Minibinder variants against GTP diphosphokinase

Our target is GTP diphosphokinase, an enzyme that makes the bacterial stress signal (p)ppGpp. The site we are looking at combines a largely hydrophobic helix with neighboring strands and loops.

Here is the target, possibly a single domain of the enzyme: MLQRVIKHLSYNLSKHDIAAQITGRIKHPISILYKLYRKGIKLEELTDIFAIRIVVIDEEKCYKALKIVHELYDHEKDKFKNYILNPKPNGYQSLHTIIITEDNYKIEIQIRDYNMHYNAESGDAAHWKYKNSF

And here is the starting minibinder, 84 residues long: NEEENREFLRLLHLVGDVYMAVLRKRGLSTDELRRLVRETEEALNRLVEAEEKGDDDEIEKADSEYQEAMERFLEAVIKIQRAQ

The two are predicted to dock like this:
Amino acid sequence: MLQRVIKHLSYNLSKHDIAAQITGRIKHPISILYKLYRKGIKLEELTDIFAIRIVVIDEEKCYKALKIVHELYDHEKDKFKNYILNPKPNGYQSLHTIIITEDNYKIEIQIRDYNMHYNAESGDAAHWKYKNSF
Amino acid sequence: NEEENREFLRLLHLVGDVYMAVLRKRGLSTDELRRLVRETEEALNRLVEAEEKGDDDEIEKADSEYQEAMERFLEAVIKIQRAQ
């Protein structure tokens, strides 16, 4: 499923002349299994199982990529976060949205440009990268 | 790392047991879910072996197979939850 969505996003962004580096993974597999076992959660209610990161050239392309993503997939409007306009206290910038696939999976899409991506990996926001390794 | 892999497999089997019990209570077969647990465990084991050998091509292939097996397992859990 995740690789199918990455391929679909890659094709459509390329079709609109948006050069993008797109990566994905199942987030925190141990944590997901723990939550299933200990808390009896419904997987459909989780937004932290699947993630896709889209890195583009500049801020304008971030918003264009977001528009294309929302044309391709339904999304949870109340989960949209514009950290480009309203950076986190540690300077983290990205667009966050939760898409819903045709087979009803929820995926966190993170869209940022290369400068935002560099800051995310070299600043206090790098703890997100470290935490997501587990 | 070896400790994380052991914790993953422990939780995988525990979660599998929970949802197999749900299926038994509903009078449904557990064979498919049991197979998905076994396949996910086997895929992780192949990934660990590839990583120990340092074979980059096998690591990439085994990682893809692990991701797909884990996806199928999580999809099966979702289907069981939807039927509840």

The binder's helix 1 lies against the target helix, from Pro29 to Tyr37, while its helix 3 reaches target residues including Leu2, Arg25, Ile26 and Leu43. All the structures and binding changes here are computed predictions, with nothing measured in the lab. We compare each candidate with the parent sequence, meaning the best design so far.

1. V18K/M70L is predicted, relative to the parent sequence, to benefit binding. Binder Lys18 keeps valine's contact with target Tyr37 and adds hydrogen bonds to the backbone of Leu36 and Tyr37, plausibly because an amine suits the free carbonyls at a helix end. Binder Leu70 holds target Ile26 but gives up Pro29 and Leu33. We cannot divide the credit, and both substitutions are carried forward.

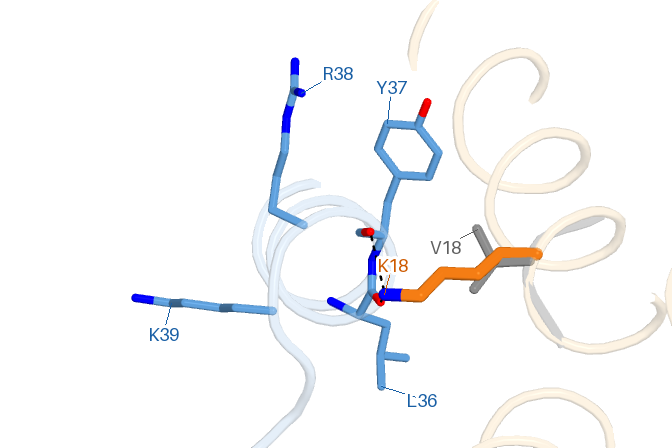
V18K by target Leu36, Tyr37 and Arg38, with the old binder overlaid on the new pose, the old side chain gray, the new one orange and target residues blue. Here and below, any dashes link polar atoms that lie close in one sampled model; the text counts only contacts that most of the models share.

2. In silico, E7R/V15W should lower predicted affinity sharply. Binder Val15 nestles among target Leu33, Leu36 and Tyr37, whereas tryptophan only grazes Tyr37, and the binder sits differently. Binder position 7 is marginal before and after. Crowding at position 15 seems the likelier cause, though neither substitution is tested alone. We keep neither.

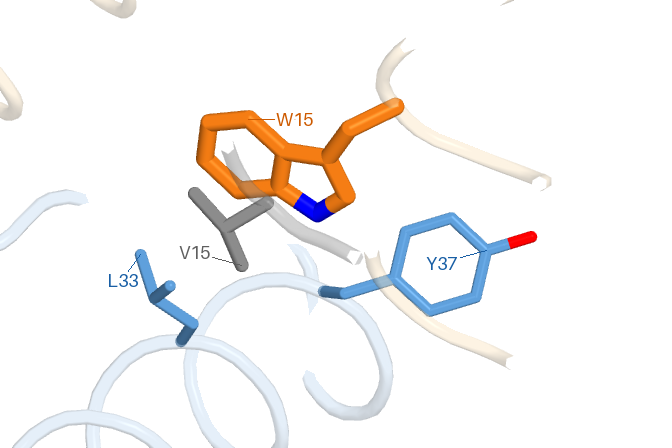
V15W by target Leu33 and Tyr37, with the old binder overlaid on the new pose.

3. Candidate F8M has a neutral predicted effect on binding. Binder Phe8 rests against target Pro29 and Leu33, and methionine against Ile30 and Leu33. One hydrophobic contact apparently makes up for another, and Phe8 stays.

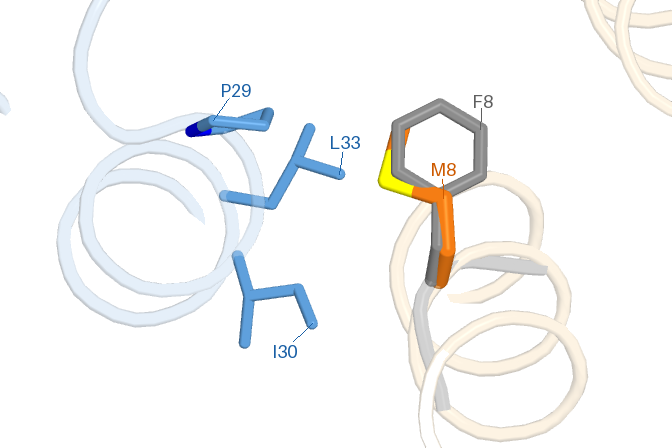
F8M beside target Pro29, Ile30 and Leu33.

4. D56E is expected to bind about as well as the parent sequence. Neither acid at binder position 56, on helix 3, makes lasting contact with the target, so the extra length presumably has nothing to act on. We keep Asp56.

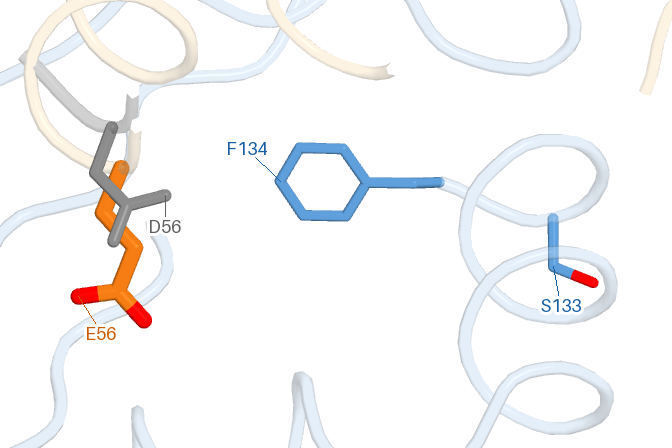
D56E, shown with target Ser133 and Phe134.

5. V77M should not alter the modelled affinity much. Both valine and methionine at binder position 77 lean on target Leu36. The longer, flexible chain seems to fit without finding a new partner, so Val77 remains.

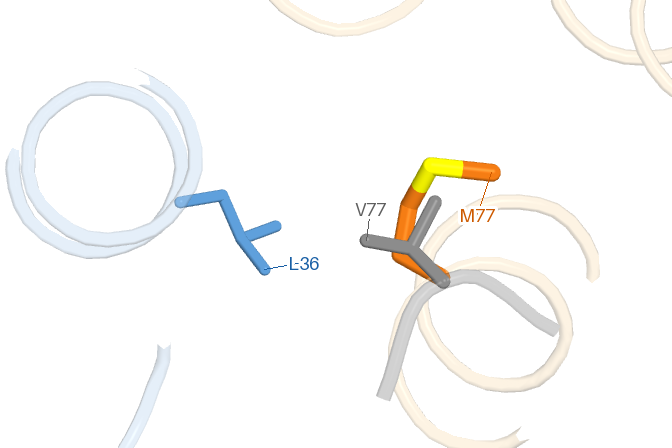
V77M beside target Leu36.

6. For E71K, the predicted effect is unfavorable. Binder Glu71 hydrogen-bonds to the backbone of target Leu2 and Gln3, and to the Gln3 side chain. Lysine lies against Leu2 and Ile26 but makes none of those bonds, and binder Glu68 also loses touch with target Gln3. A carboxylate can accept hydrogen bonds from backbone amides and lysine cannot, which probably explains the loss. Glu71 stays.

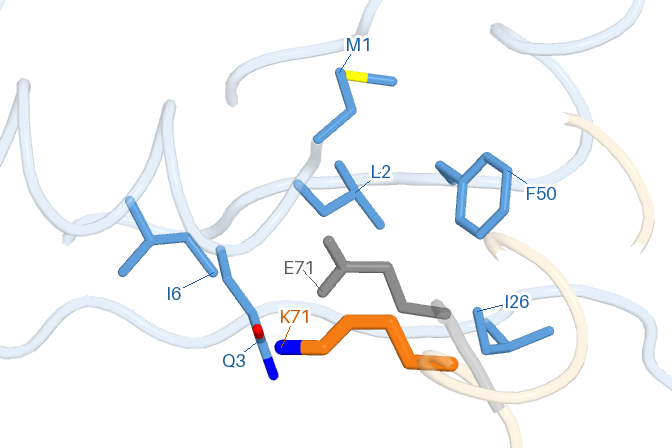
E71K among target Met1, Leu2, Gln3 and Ile26.

7. F8L/D56A is predicted to be neutral relative to the parent sequence. Binder Leu8 keeps the contacts with target Pro29 and Leu33 and adds Ile30, while binder position 56 still has no stable partner. Leucine looks like an adequate stand-in for the ring, but neither substitution goes forward.

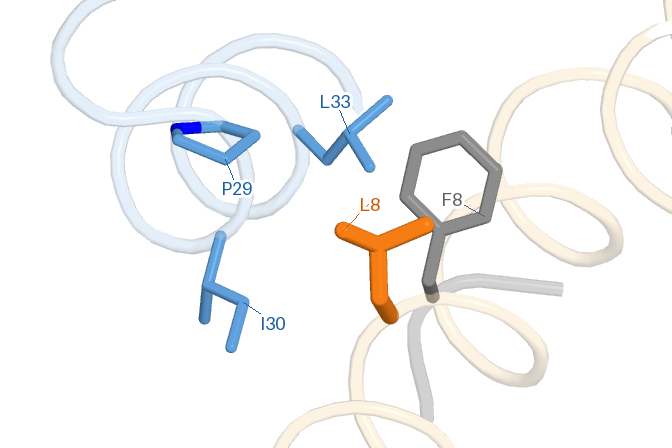
F8L beside target Pro29, Ile30 and Leu33.

8. E4A should leave computed affinity about where it is. Binder Glu4 rests on target Ile30, which alanine hardly reaches. That suggests this contact contributes little, and the parent sequence stands.

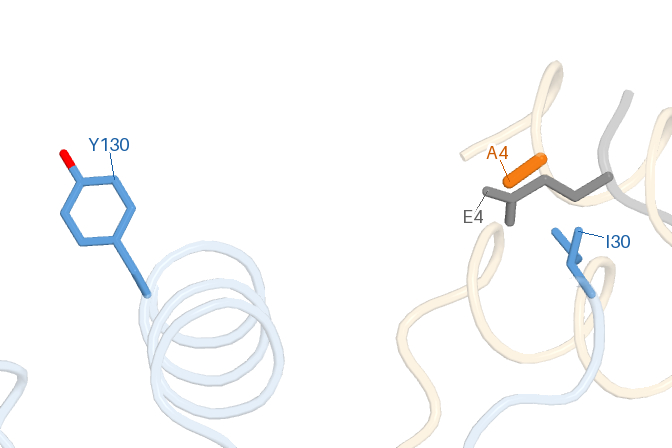
E4A, shown with target Ile30 and Tyr130.

9. Candidate E75I has a favorable predicted effect on binding. Binder Glu75 touches target Met1 and hydrogen-bonds to the backbone of Met1 and Leu2. Isoleucine gives up those bonds and settles against target Phe50. We can infer that covering this aromatic ring is worth more here than polar bonds from a charged group that must shed water to make them. Ile75 joins the parent sequence.

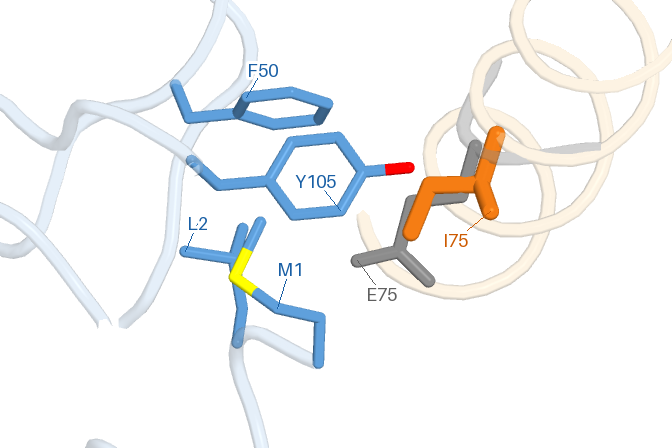
E75I among target Met1, Leu2, Phe50 and Tyr105.

10. L11W is expected, relative to the parent sequence, to be detrimental to binding. Binder Leu11 fits against target Ile30, Leu33 and Tyr34. Tryptophan keeps Leu33 and Tyr34 but trades Ile30 for Tyr37. Despite its aromatic neighbors, the broad, rigid ring may match this helix surface less well. We retain Leu11.

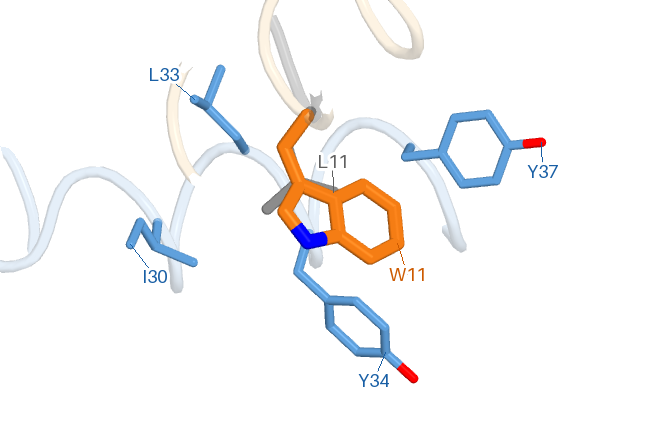
L11W along target Ile30, Leu33, Tyr34 and Tyr37.

11. In silico, L12N should lower predicted affinity a great deal. Binder Leu12 only brushes target Leu33, yet with asparagine the binder takes another orientation, in which this residue meets Ile30. So light a contact cannot explain the loss. Perhaps leucine supports the binder's own helical packing, which a polar side chain would unsettle. Leu12 stays.

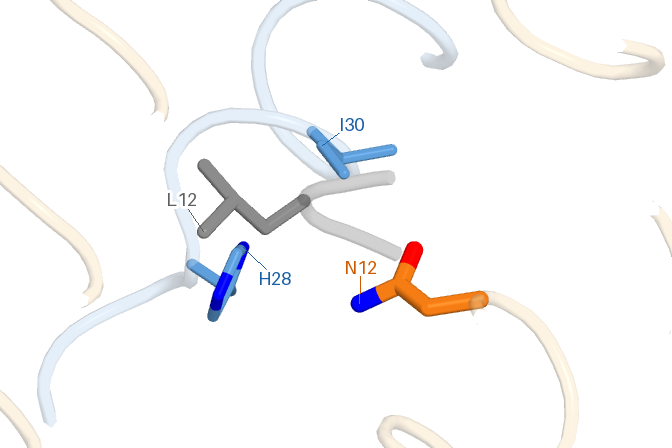
L12N by target His28 and Ile30, with the old binder overlaid on the new pose.

12. For E71I, the computed effect on binding is unfavorable. In the current parent sequence, binder Glu71 hydrogen-bonds to the backbone of target Met1 and Leu2. Isoleucine preserves contact with Leu2 and Ile26 and adds Gly24, but its side chain cannot form those bonds. As with lysine, the missing acceptor is the likely problem, and we keep glutamate.

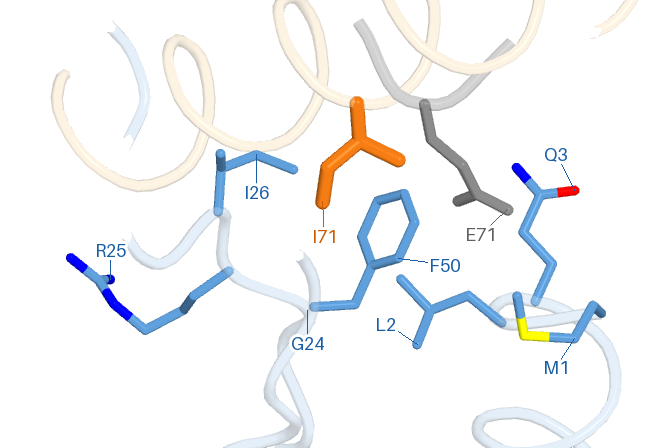
E71I among target Met1, Leu2, Gly24 and Ile26.

13. F8V is predicted to bind much like the parent sequence. Binder Phe8 now spans target Pro29, Ile30 and Leu33, while valine reaches only Ile30. Together with methionine and leucine, this suggests the position accepts hydrophobic side chains of quite different sizes. Phe8 remains.

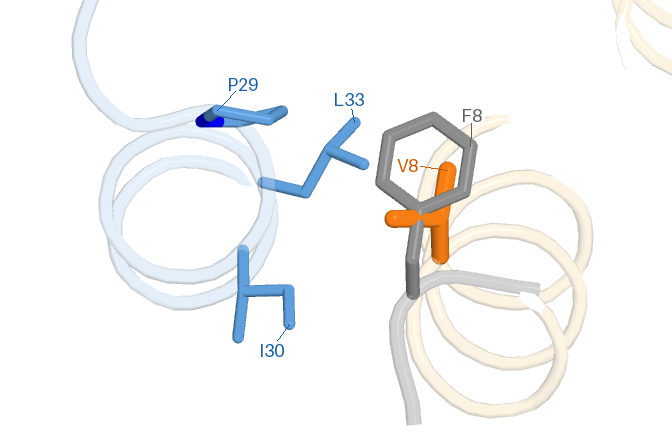
F8V beside target Pro29, Ile30 and Leu33.

14. E4Y should make little difference to modelled affinity. Binder Tyr4 sits on target Ile30, as glutamate does. Elsewhere, binder Tyr19 picks up target Leu36 and binder Leu70 picks up target Pro29, with no evident benefit. Added contacts need not mean a better design, and Glu4 stays.

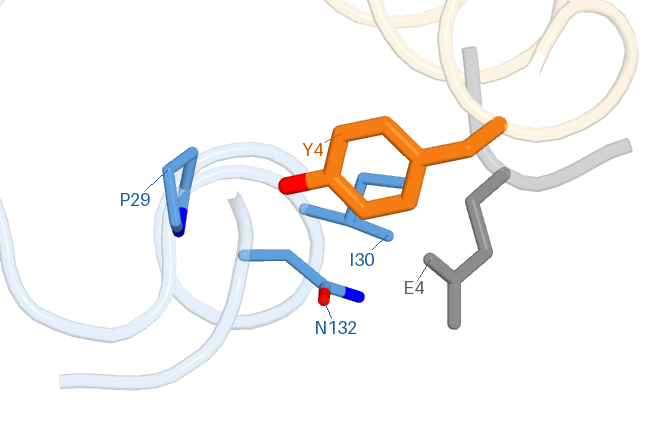
E4Y, shown with target Pro29, Ile30 and Asn132.

15. Candidate L12K has a strongly unfavorable predicted effect. The faint contact between binder Leu12 and target Leu33 gives way to lysine against target Ile30, and again the binder is repositioned. Lysine forms helices readily, so lost hydrophobicity is the more plausible link with the asparagine result. We keep Leu12.

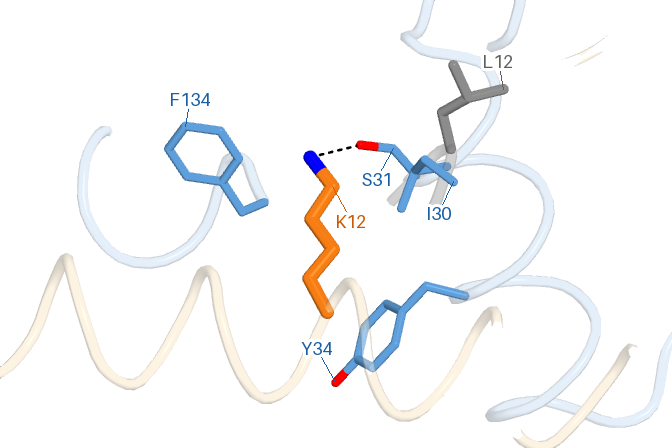
L12K by target Ile30, Ser31 and Tyr34, with the old binder overlaid on the new pose.

16. Q81I is expected, relative to the parent sequence, to be beneficial for binding. Binder Gln81 touches target Gly40 and hydrogen-bonds to the Ile41 backbone, whereas isoleucine lies against target Leu43. Binder Lys18 also gains a bond to the target's Arg38 backbone, and binder Tyr19 and Leu70 reach target Leu36 and Pro29, respectively. Those last contacts also appear with the neutral E4Y, so the hydrophobic match with Leu43, perhaps helped by the lysine bond, seems the better explanation. Ile81 is carried forward.

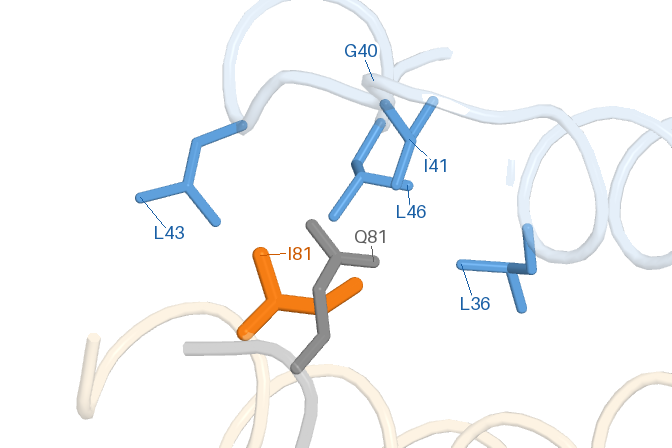
Q81I among target Gly40, Ile41 and Leu43.

17. In silico, N1D should not appreciably alter predicted affinity. Binder residue 1 sits in a terminal loop and has no persistent target contact in either form, so the added charge probably just faces water. Asn1 remains.

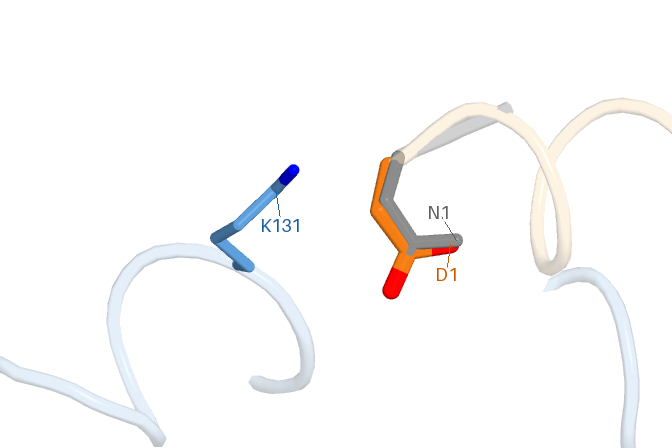
N1D, shown with target Lys131.

18. For L12V/Y19I, the predicted effect is unfavorable. Binder Val12 makes firmer contact with target Leu33 than leucine does. Binder Tyr19, however, rests on target Leu36 and hydrogen-bonds to its backbone, and isoleucine does neither. That loss is a plausible cause, although position 12 is sensitive too, and we cannot separate them. Neither substitution is kept.

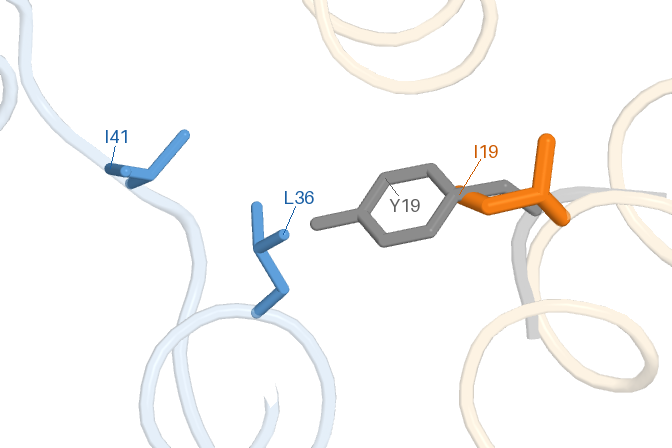
Y19I, shown with target Leu36 and Ile41.

The best design overall is candidate 16, carrying V18K/M70L/E75I/Q81I. It ranks far above the start in predicted binding, and its interface is modelled with confidence.

Here is its sequence: NEEENREFLRLLHLVGDKYMAVLRKRGLSTDELRRLVRETEEALNRLVEAEEKGDDDEIEKADSEYQEALERFLIAVIKIIRAQ

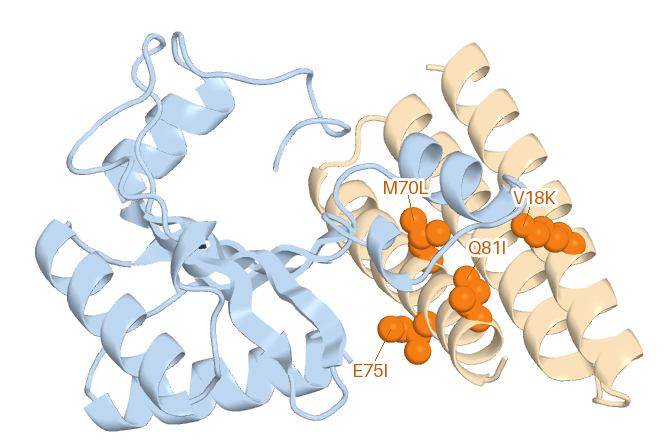
The whole final complex, with the target pale blue, the binder pale orange and side chains that differ from the start as orange spheres.

So what does this target want? On binder helix 1, the predictions favor a hydrophobic face against target Leu33, Tyr34, Leu36 and Tyr37, with leucine at 11 and a compact valine at 15. Binder position 8 accepts several hydrophobic sizes, while Leu12 seems to matter indirectly. Binder Lys18 and Tyr19 offer hydrogen bonds to the backbone at the end of the target helix, though each is tested only alongside another substitution.

On binder helix 3, the predictions favor isoleucine at 75, against target Phe50, and at 81, against target Leu43. Binder Leu70, Leu74, Val77 and Ile78 complete that hydrophobic strip. At binder position 71, by contrast, they favor glutamate, which accepts hydrogen bonds from the start of the target chain. The salt bridge from binder Asp63 to target Arg25 is present in the model but untested.

The changes to avoid, by these predictions, are tryptophan at binder position 11 and probably 15, a polar or charged residue at 12, and loss of the carboxylate at 71. The substitutions tried at binder positions 1, 4 and 56 make little difference.